A lone tyrosine was the only aromatic residue at this site, a mostly helical surface of leucines and polar and charged side chains. The target was a bacterial GTP-binding protein, possibly just one domain of it, and the binder was a nanobody, numbered here sequentially along its chain.

Target sequence: MFGESHDLLHEFPEHKERIHQLKMENHHFARLFTQYDELEHEIHRIQQGIETPSDETVENLKKQRLYLKDQLLAMINQH

Starting nanobody: QVQLQESGGGLVMTGGSLRLSCAVSGRTDDIFLVAWFRQAPGKEREFVSGMFWVGGITYSADSVKDRFTISRDKTKNTVYLQMNSLKPEDTAVYYCAAREPGKGLRRTDAADYDYWGQGTQVTVSS

Backbone model:
Amino acid sequence: MFGESHDLLHEFPEHKERIHQLKMENHHFARLFTQYDELEHEIHRIQQGIETPSDETVENLKKQRLYLKDQLLAMINQH
Amino acid sequence: QVQLQESGGGLVMTGGSLRLSCAVSGRTDDIFLVAWFRQAPGKEREFVSGMFWVGGITYSADSVKDRFTISRDKTKNTVYLQMNSLKPEDTAVYYCAAREPGKGLRRTDAADYDYWGQGTQVTVSS
Repeated sequence: MFGESHDLLHEFPEHKERIHQLKMENHHFARLFTQYDELEHEIHRIQQGIETPSDETVENLKKQRLYLKDQLLAMINQH
Repeated sequence: QVQLQESGGGLVMTGGSLRLSCAVSGRTDDIFLVAWFRQAPGKEREFVSGMFWVGGITYSADSVKDRFTISRDKTKNTVYLQMNSLKPEDTAVYYCAAREPGKGLRRTDAADYDYWGQGTQVTVSS
């Protein structure tokens, strides 16, 4: 499917404009957002059973996702 | 582009330790994953250990996870592979590799890594 759903945009629709602005204007934000998006899709593939890594690997992926999410939210909330 | 240069390989006895280094230079801002792969004669490259460039969470192949540790020195842009309790089956050329985002997250597939070093030989003797 073209145009995948992003967890961050759906979790925080009130920040949609800010996110789009940051993606266009801030290369660091755009890089981290792409990393978050790819990680989110990988975790969804695991949850769907398409990939079956070890429980330790899944836990580590979720920790990385949380780290990226926190970094992205901090940037969204700054002026 | 990103450039990678491995060092630290050599001959070591079974049970010994060795620390590999990978100097990372160029456009490091875009690195998503960095990993070590190895290739024994007549075999395909296989994943050894990797880490996320941002945040530093690591992941390793089951065969080495209790013996090998990947780490990074941010001040030197250098990635390390600490190899302990070495076995003859660890004998291989070890490669440092890096991957940008945008290709989906296939952390352990060599085909998805964009940048490669030239390799460093590790030989573990009985």

Every structure and binding outcome below was computed, and nothing was measured. The starting design served as the current lead until a variant surpassed it.

## Trial 1: V54T/G104K

The binder's V54, in CDR2, rested against the target's L32 and that tyrosine, Y67, and its backbone hydrogen-bonded to Q64. G104, in CDR3, only grazed the target's E38. One would expect the V54T/G104K variant to bind just as tightly as the current lead. T54 kept the backbone bond but not the packing, and K104 formed no salt bridge with E38. Elsewhere, the binder's D30 lost its salt bridge to the target's R31, and L105 its packing, apparently at little cost.

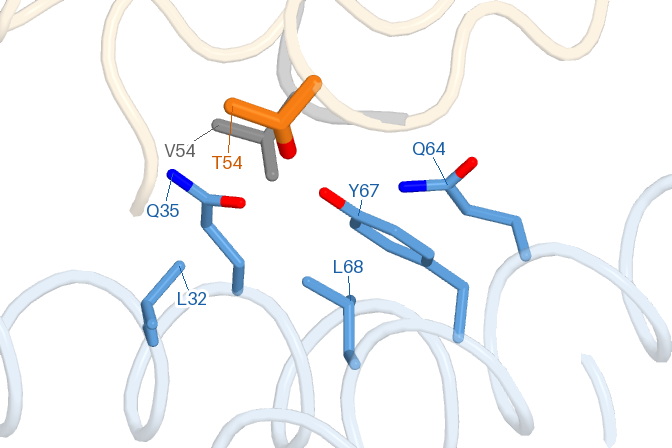
V54T beside target L32, Q35, Q64, Y67 and L68, with the old side chain gray, the new one orange and target residues blue. Only one of the repeated predictions is pictured each time, with dashes for its possible hydrogen bonds; the text counts only contacts that most of the models share.

## Trial 2: L105Y

The binder's L105, in CDR3, lay against the target's L39 and E42. L105Y brought no change in predicted binding. The tyrosine gave up that packing and made a backbone hydrogen bond to the target's R45, while the binder's K103 lost its backbone bond to E38. The leucine seemed dispensable.

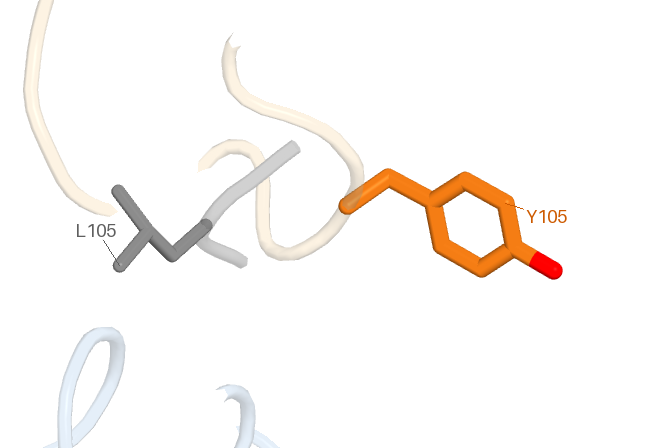
L105Y, with the old binder laid onto the new pose and no target residue near enough to draw.

## Trial 3: G102K

G102, in CDR3, hydrogen-bonded through its backbone to the target's E38. Computationally, the binder carrying G102K bound comparably to the current lead. The lysine merely brushed E38, the backbone bond disappeared, and L105 lost its packing. Placing a positive charge near a glutamate did not ensure a salt bridge.

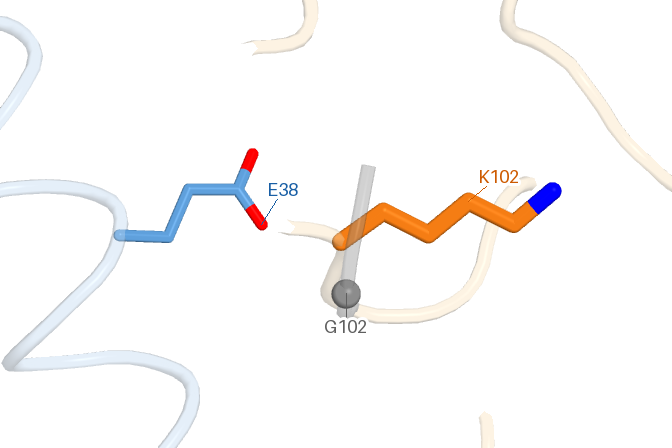
G102K beside target E38.

## Trial 4: F52L/G102K

F52, in CDR2, nestled against the target's L39, L61 and Q64, while G102 bonded to E38. One would expect the F52L/G102K variant to bind more weakly than the current lead. No reliable pose emerged. Because G102K alone had been neutral, F52L was the likelier cause, perhaps because leucine covered the target's leucines less fully than a ring.

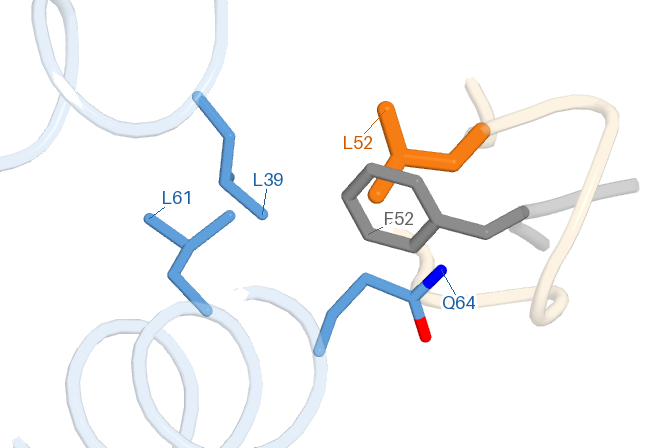
F52L beside target L39, L61 and Q64.

## Trial 5: F52I

The same phenylalanine, lying on the target's L39, L61 and Q64, was now changed alone. F52I gave a worse predicted binder, again without a trustworthy pose. Isoleucine is hydrophobic but smaller and branched, so this patch probably needed the size and flat face of phenylalanine as well.

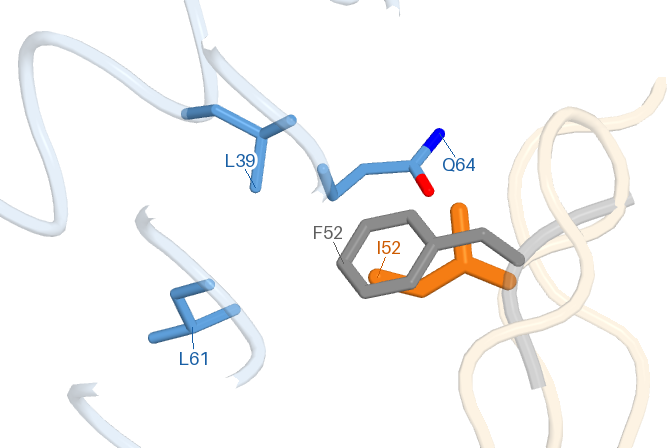
F52I beside target L39, L61 and Q64.

## Trial 6: G55V/G102L

G55, in CDR2, skimmed the target's Q64 and Y67, and G102 bonded to E38. Computationally, the binder carrying G55V/G102L compared unfavorably with the current lead. Its placement was uncertain. Glycine permits backbone angles that valine resists, which may have mattered at 55, but neither edit was tested alone.

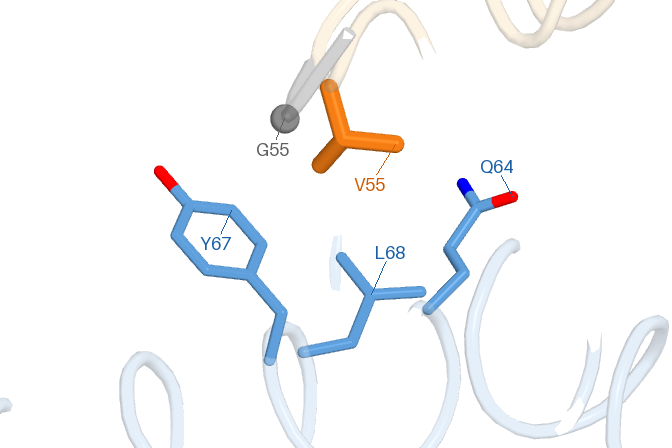
G55V beside target Q64, Y67 and L68.

## Trial 7: V54E

The binder's V54 touched the target's L32 and Y67 and bonded to Q64. One would expect the V54E variant to bind about as tightly as the current lead. Glutamate retained the L32 contact and the backbone bond, although the Y67 packing and the D30 salt bridge to R31 were lost. Threonine had also kept that backbone bond, suggesting that it mattered more than the side chain.

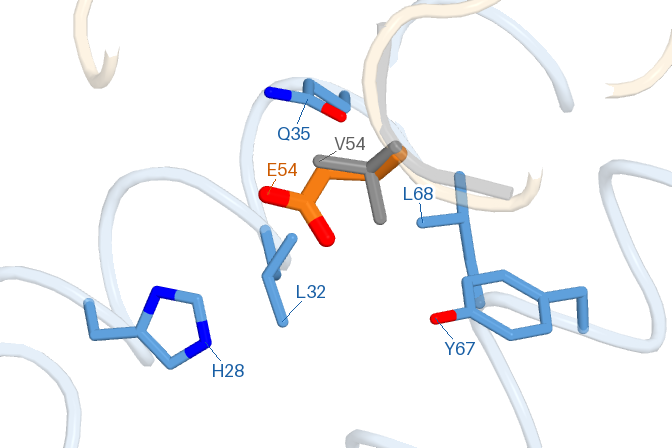
V54E beside target H28, L32, Q35, Y67 and L68.

## Trial 8: I57Y

I57, in CDR2, leaned on the target's N60 and Q64. I57Y gave a better predicted binder and became the current lead. The tyrosine kept those contacts and also reached the target's K63. Lysine and glutamine have nonpolar stems on which a ring can lie, and this broader coverage probably explained the gain, even though L105 slipped off the target's L39 and E42.

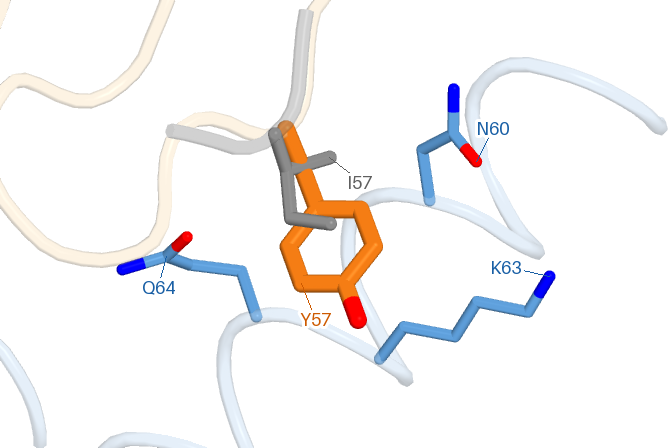
I57Y beside target N60, K63 and Q64.

## Trial 9: G55Y

The binder's G55 made only glancing contact with the target's Q64 and Y67. Computationally, the binder carrying G55Y bound far less favorably than the current lead. It had no dependable pose. The glycine probably allowed a tight turn or a close approach to the helix, either of which a bulky ring could disrupt.

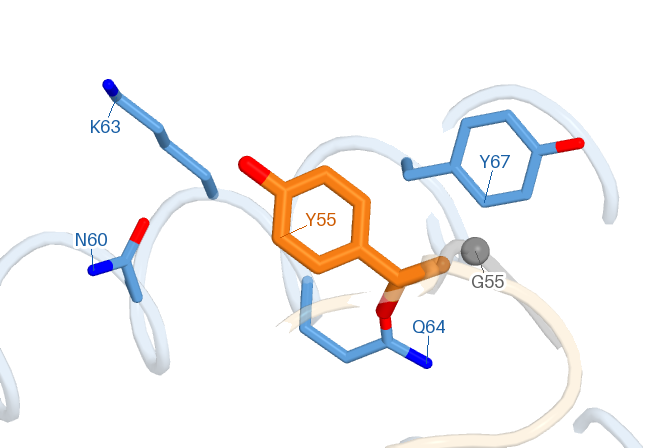
G55Y beside target N60, K63, Q64 and Y67.

## Trial 10: F32H/F52N

F32, in CDR1, rested on the target's Q35 and E38, and F52 covered L39, L61 and Q64. One would expect the F32H/F52N variant to bind much more weakly than the current lead. The complex could not be modelled reliably. Both edits put smaller, more polar groups in place of hydrophobic rings, and their effects could not be separated.

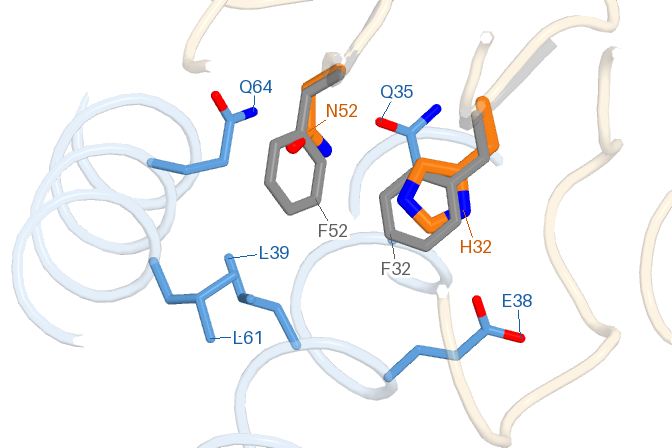
F32H/F52N beside target Q35, E38, L39, L61 and Q64.

## Trial 11: G56Y

G56, in CDR2, lightly touched the target's Q64. G56Y gave a worse predicted binder. The new tyrosine met the target's Y67 and made a backbone bond to Q64, but neighboring Y57 moved from K63 and Q64 onto L61. Elsewhere, the binder's D30 bonded to the target's H27, L105 regained E42, and the binder's R27 drew away from the like-charged R31. Displacing Y57 may have outweighed all these gains.

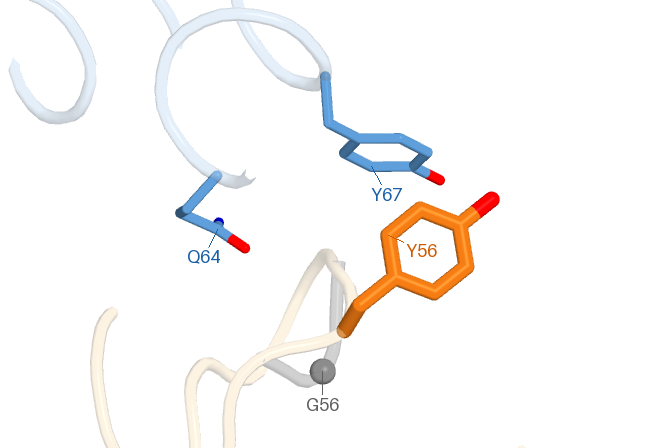
G56Y beside target Q64 and Y67.

## Trial 12: F32P

The ring of the binder's F32 lay across the target's Q35 and E38. Computationally, the binder carrying F32P compared very unfavorably with the current lead. No credible pose was found. Proline removed the aromatic surface and restricted the CDR1 backbone, and either change could have been responsible.

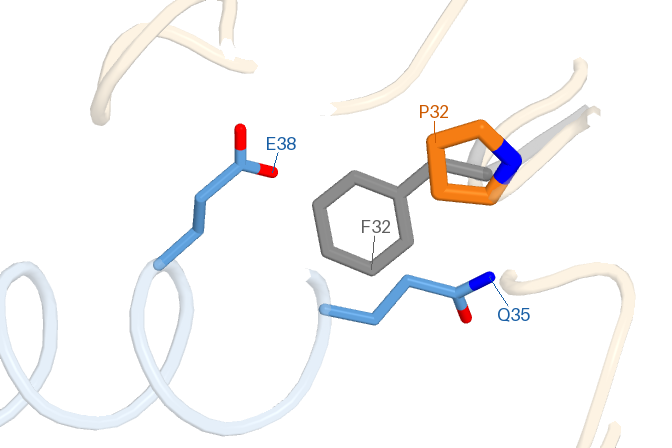
F32P beside target Q35 and E38.

## Trial 13: F52H/G102S

The binder's F52 contacted the target's L39, L61 and Q64, and G102 bonded to E38. One would expect the F52H/G102S variant to bind more weakly than the current lead. Serine preserved the backbone bond, whereas histidine touched Q64 but neither leucine. Although the edits were not separated, this agreed with the earlier signs that position 52 needed a large nonpolar ring.

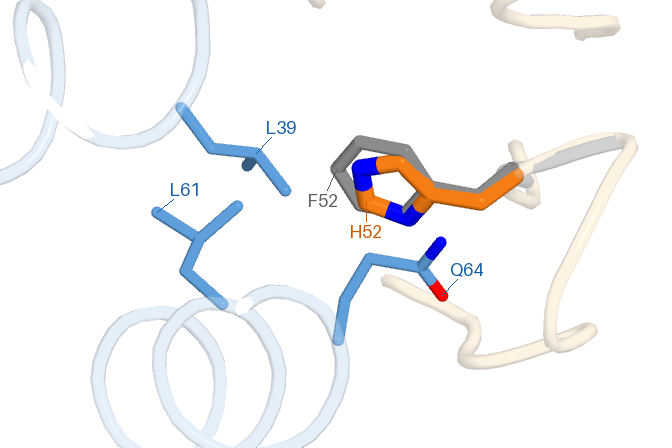
F52H beside target L39, L61 and Q64.

## Trial 14: P101A

P101, in CDR3, sat against the target's T34 and Q35. P101A gave a far better predicted binder and became the current lead. Alanine touched the same residues, and the binder's R27 no longer lay near the target's R31. That relief of repulsion had also accompanied the weaker G56Y, so the contacts did not fully explain the gain. Removing proline's constraint may have let CDR3 settle more comfortably.

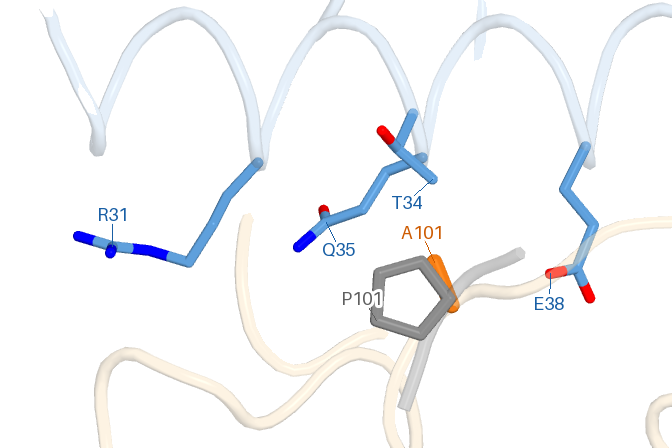
P101A beside target R31, T34, Q35 and E38.

## Trial 15: G55S/L105F

The binder's G55 grazed the target's Q64 and Y67, and L105 by now only brushed E38. Computationally, the binder carrying G55S/L105F bound far less favorably than the current lead. Serine hydrogen-bonded to Q64 and touched Y67, and the F105 backbone bonded to the target's R45. However, the binder's V54 lost its L32 contact and its backbone bond to Q64. Since tyrosine had been tolerated at 105, disturbance of CDR2 by G55S was the likelier, though unproven, cause.

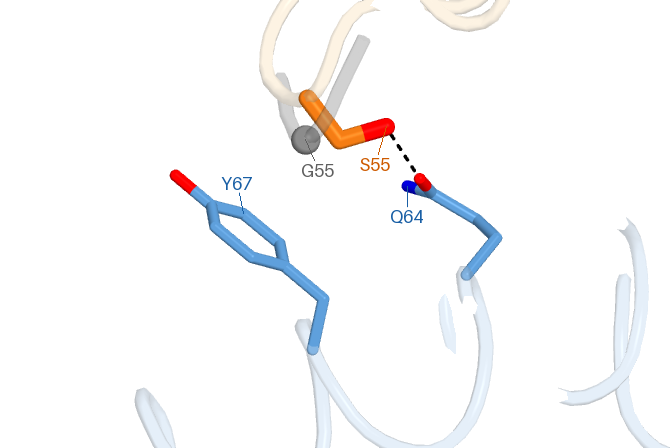
G55S beside target Q64 and Y67.

## Trial 16: R107K

R107, in CDR3, lay against the target's E42 and L61 and formed a salt bridge with E42. One would expect the R107K variant to bind more weakly than the current lead. Lysine kept the same contacts, which therefore left the loss unexplained. Arginine's broad, flat guanidinium group may have paired with the glutamate better than lysine's amine.

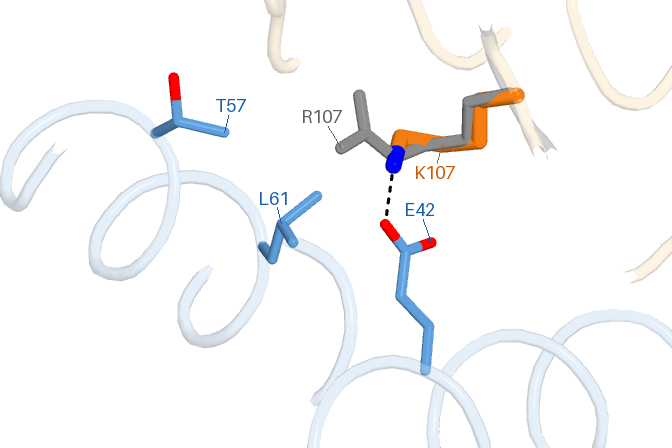
R107K beside target E42, T57 and L61.

## Trial 17: F32Y/L105G

The binder's F32 rested on the target's Q35 and E38, while L105 scarcely reached E38. F32Y/L105G gave a better predicted binder and became the current lead. Y32 kept the ring's contacts, and G105 just skimmed the target's R45. A hydroxyl may have suited the polar surroundings of 32, or glycine may have eased CDR3, but neither edit could be credited alone.

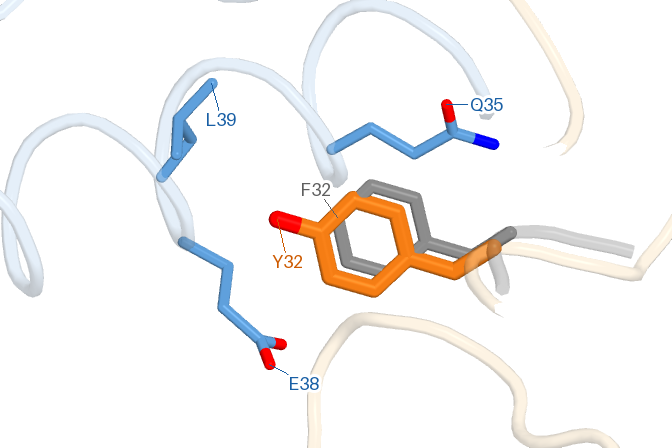
F32Y beside target Q35, E38 and L39.

## Trial 18: Y57G

The binder's Y57 lay along the target's K63 and Q64. Computationally, the binder carrying Y57G compared very unfavorably with the current lead. Glycine made a backbone hydrogen bond to Q64 but lost the packing. The order of tyrosine, isoleucine and glycine suggested that this position rewarded coverage of the helix.

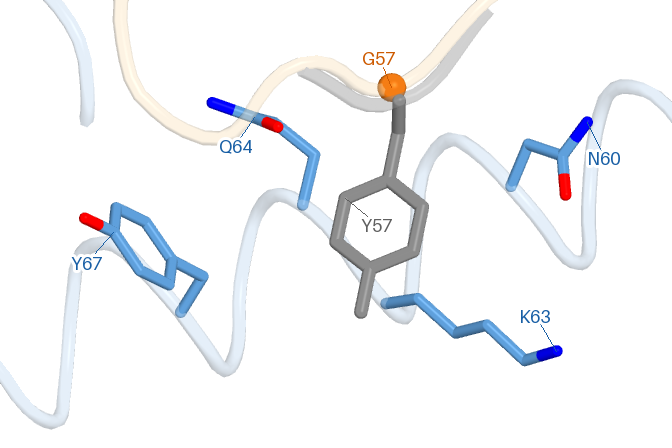
Y57G beside target N60, K63, Q64 and Y67.

## What the target wanted

The best design came from trial 17 and carried F32Y/I57Y/P101A/L105G. It was predicted to bind far better than the start, with a confidently modelled interface.

Final nanobody: QVQLQESGGGLVMTGGSLRLSCAVSGRTDDIYLVAWFRQAPGKEREFVSGMFWVGGYTYSADSVKDRFTISRDKTKNTVYLQMNSLKPEDTAVYYCAAREAGKGGRRTDAADYDYWGQGTQVTVSS

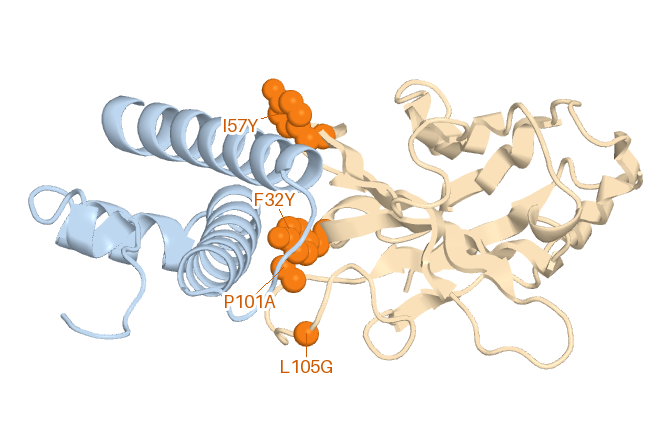
The final complex, with the target pale blue, the binder pale orange and side chains that differ from the start as orange spheres.

The predictions favored aromatic rings at binder positions 32, 52 and 57: tyrosine or phenylalanine at 32 over the target's Q35 and E38, phenylalanine at 52 over L39, L61 and Q64, and tyrosine at 57 along K63 and Q64. In CDR3 they favored alanine over proline at 101, against T34 and Q35, and arginine over lysine at 107, against E42. Salt bridges from the binder's D29, R99 and R106 to the target's R31, E38 and E51, respectively, and a backbone bond from the binder's T58 to N60, supported the final model but were never tested by edits.

Binder positions 54, 102 and 105 tolerated some variation. The predictions argued against shrinking the aromatic residues or replacing the glycines at 55 and 56, where new contacts came with the loss of those made by neighboring residues.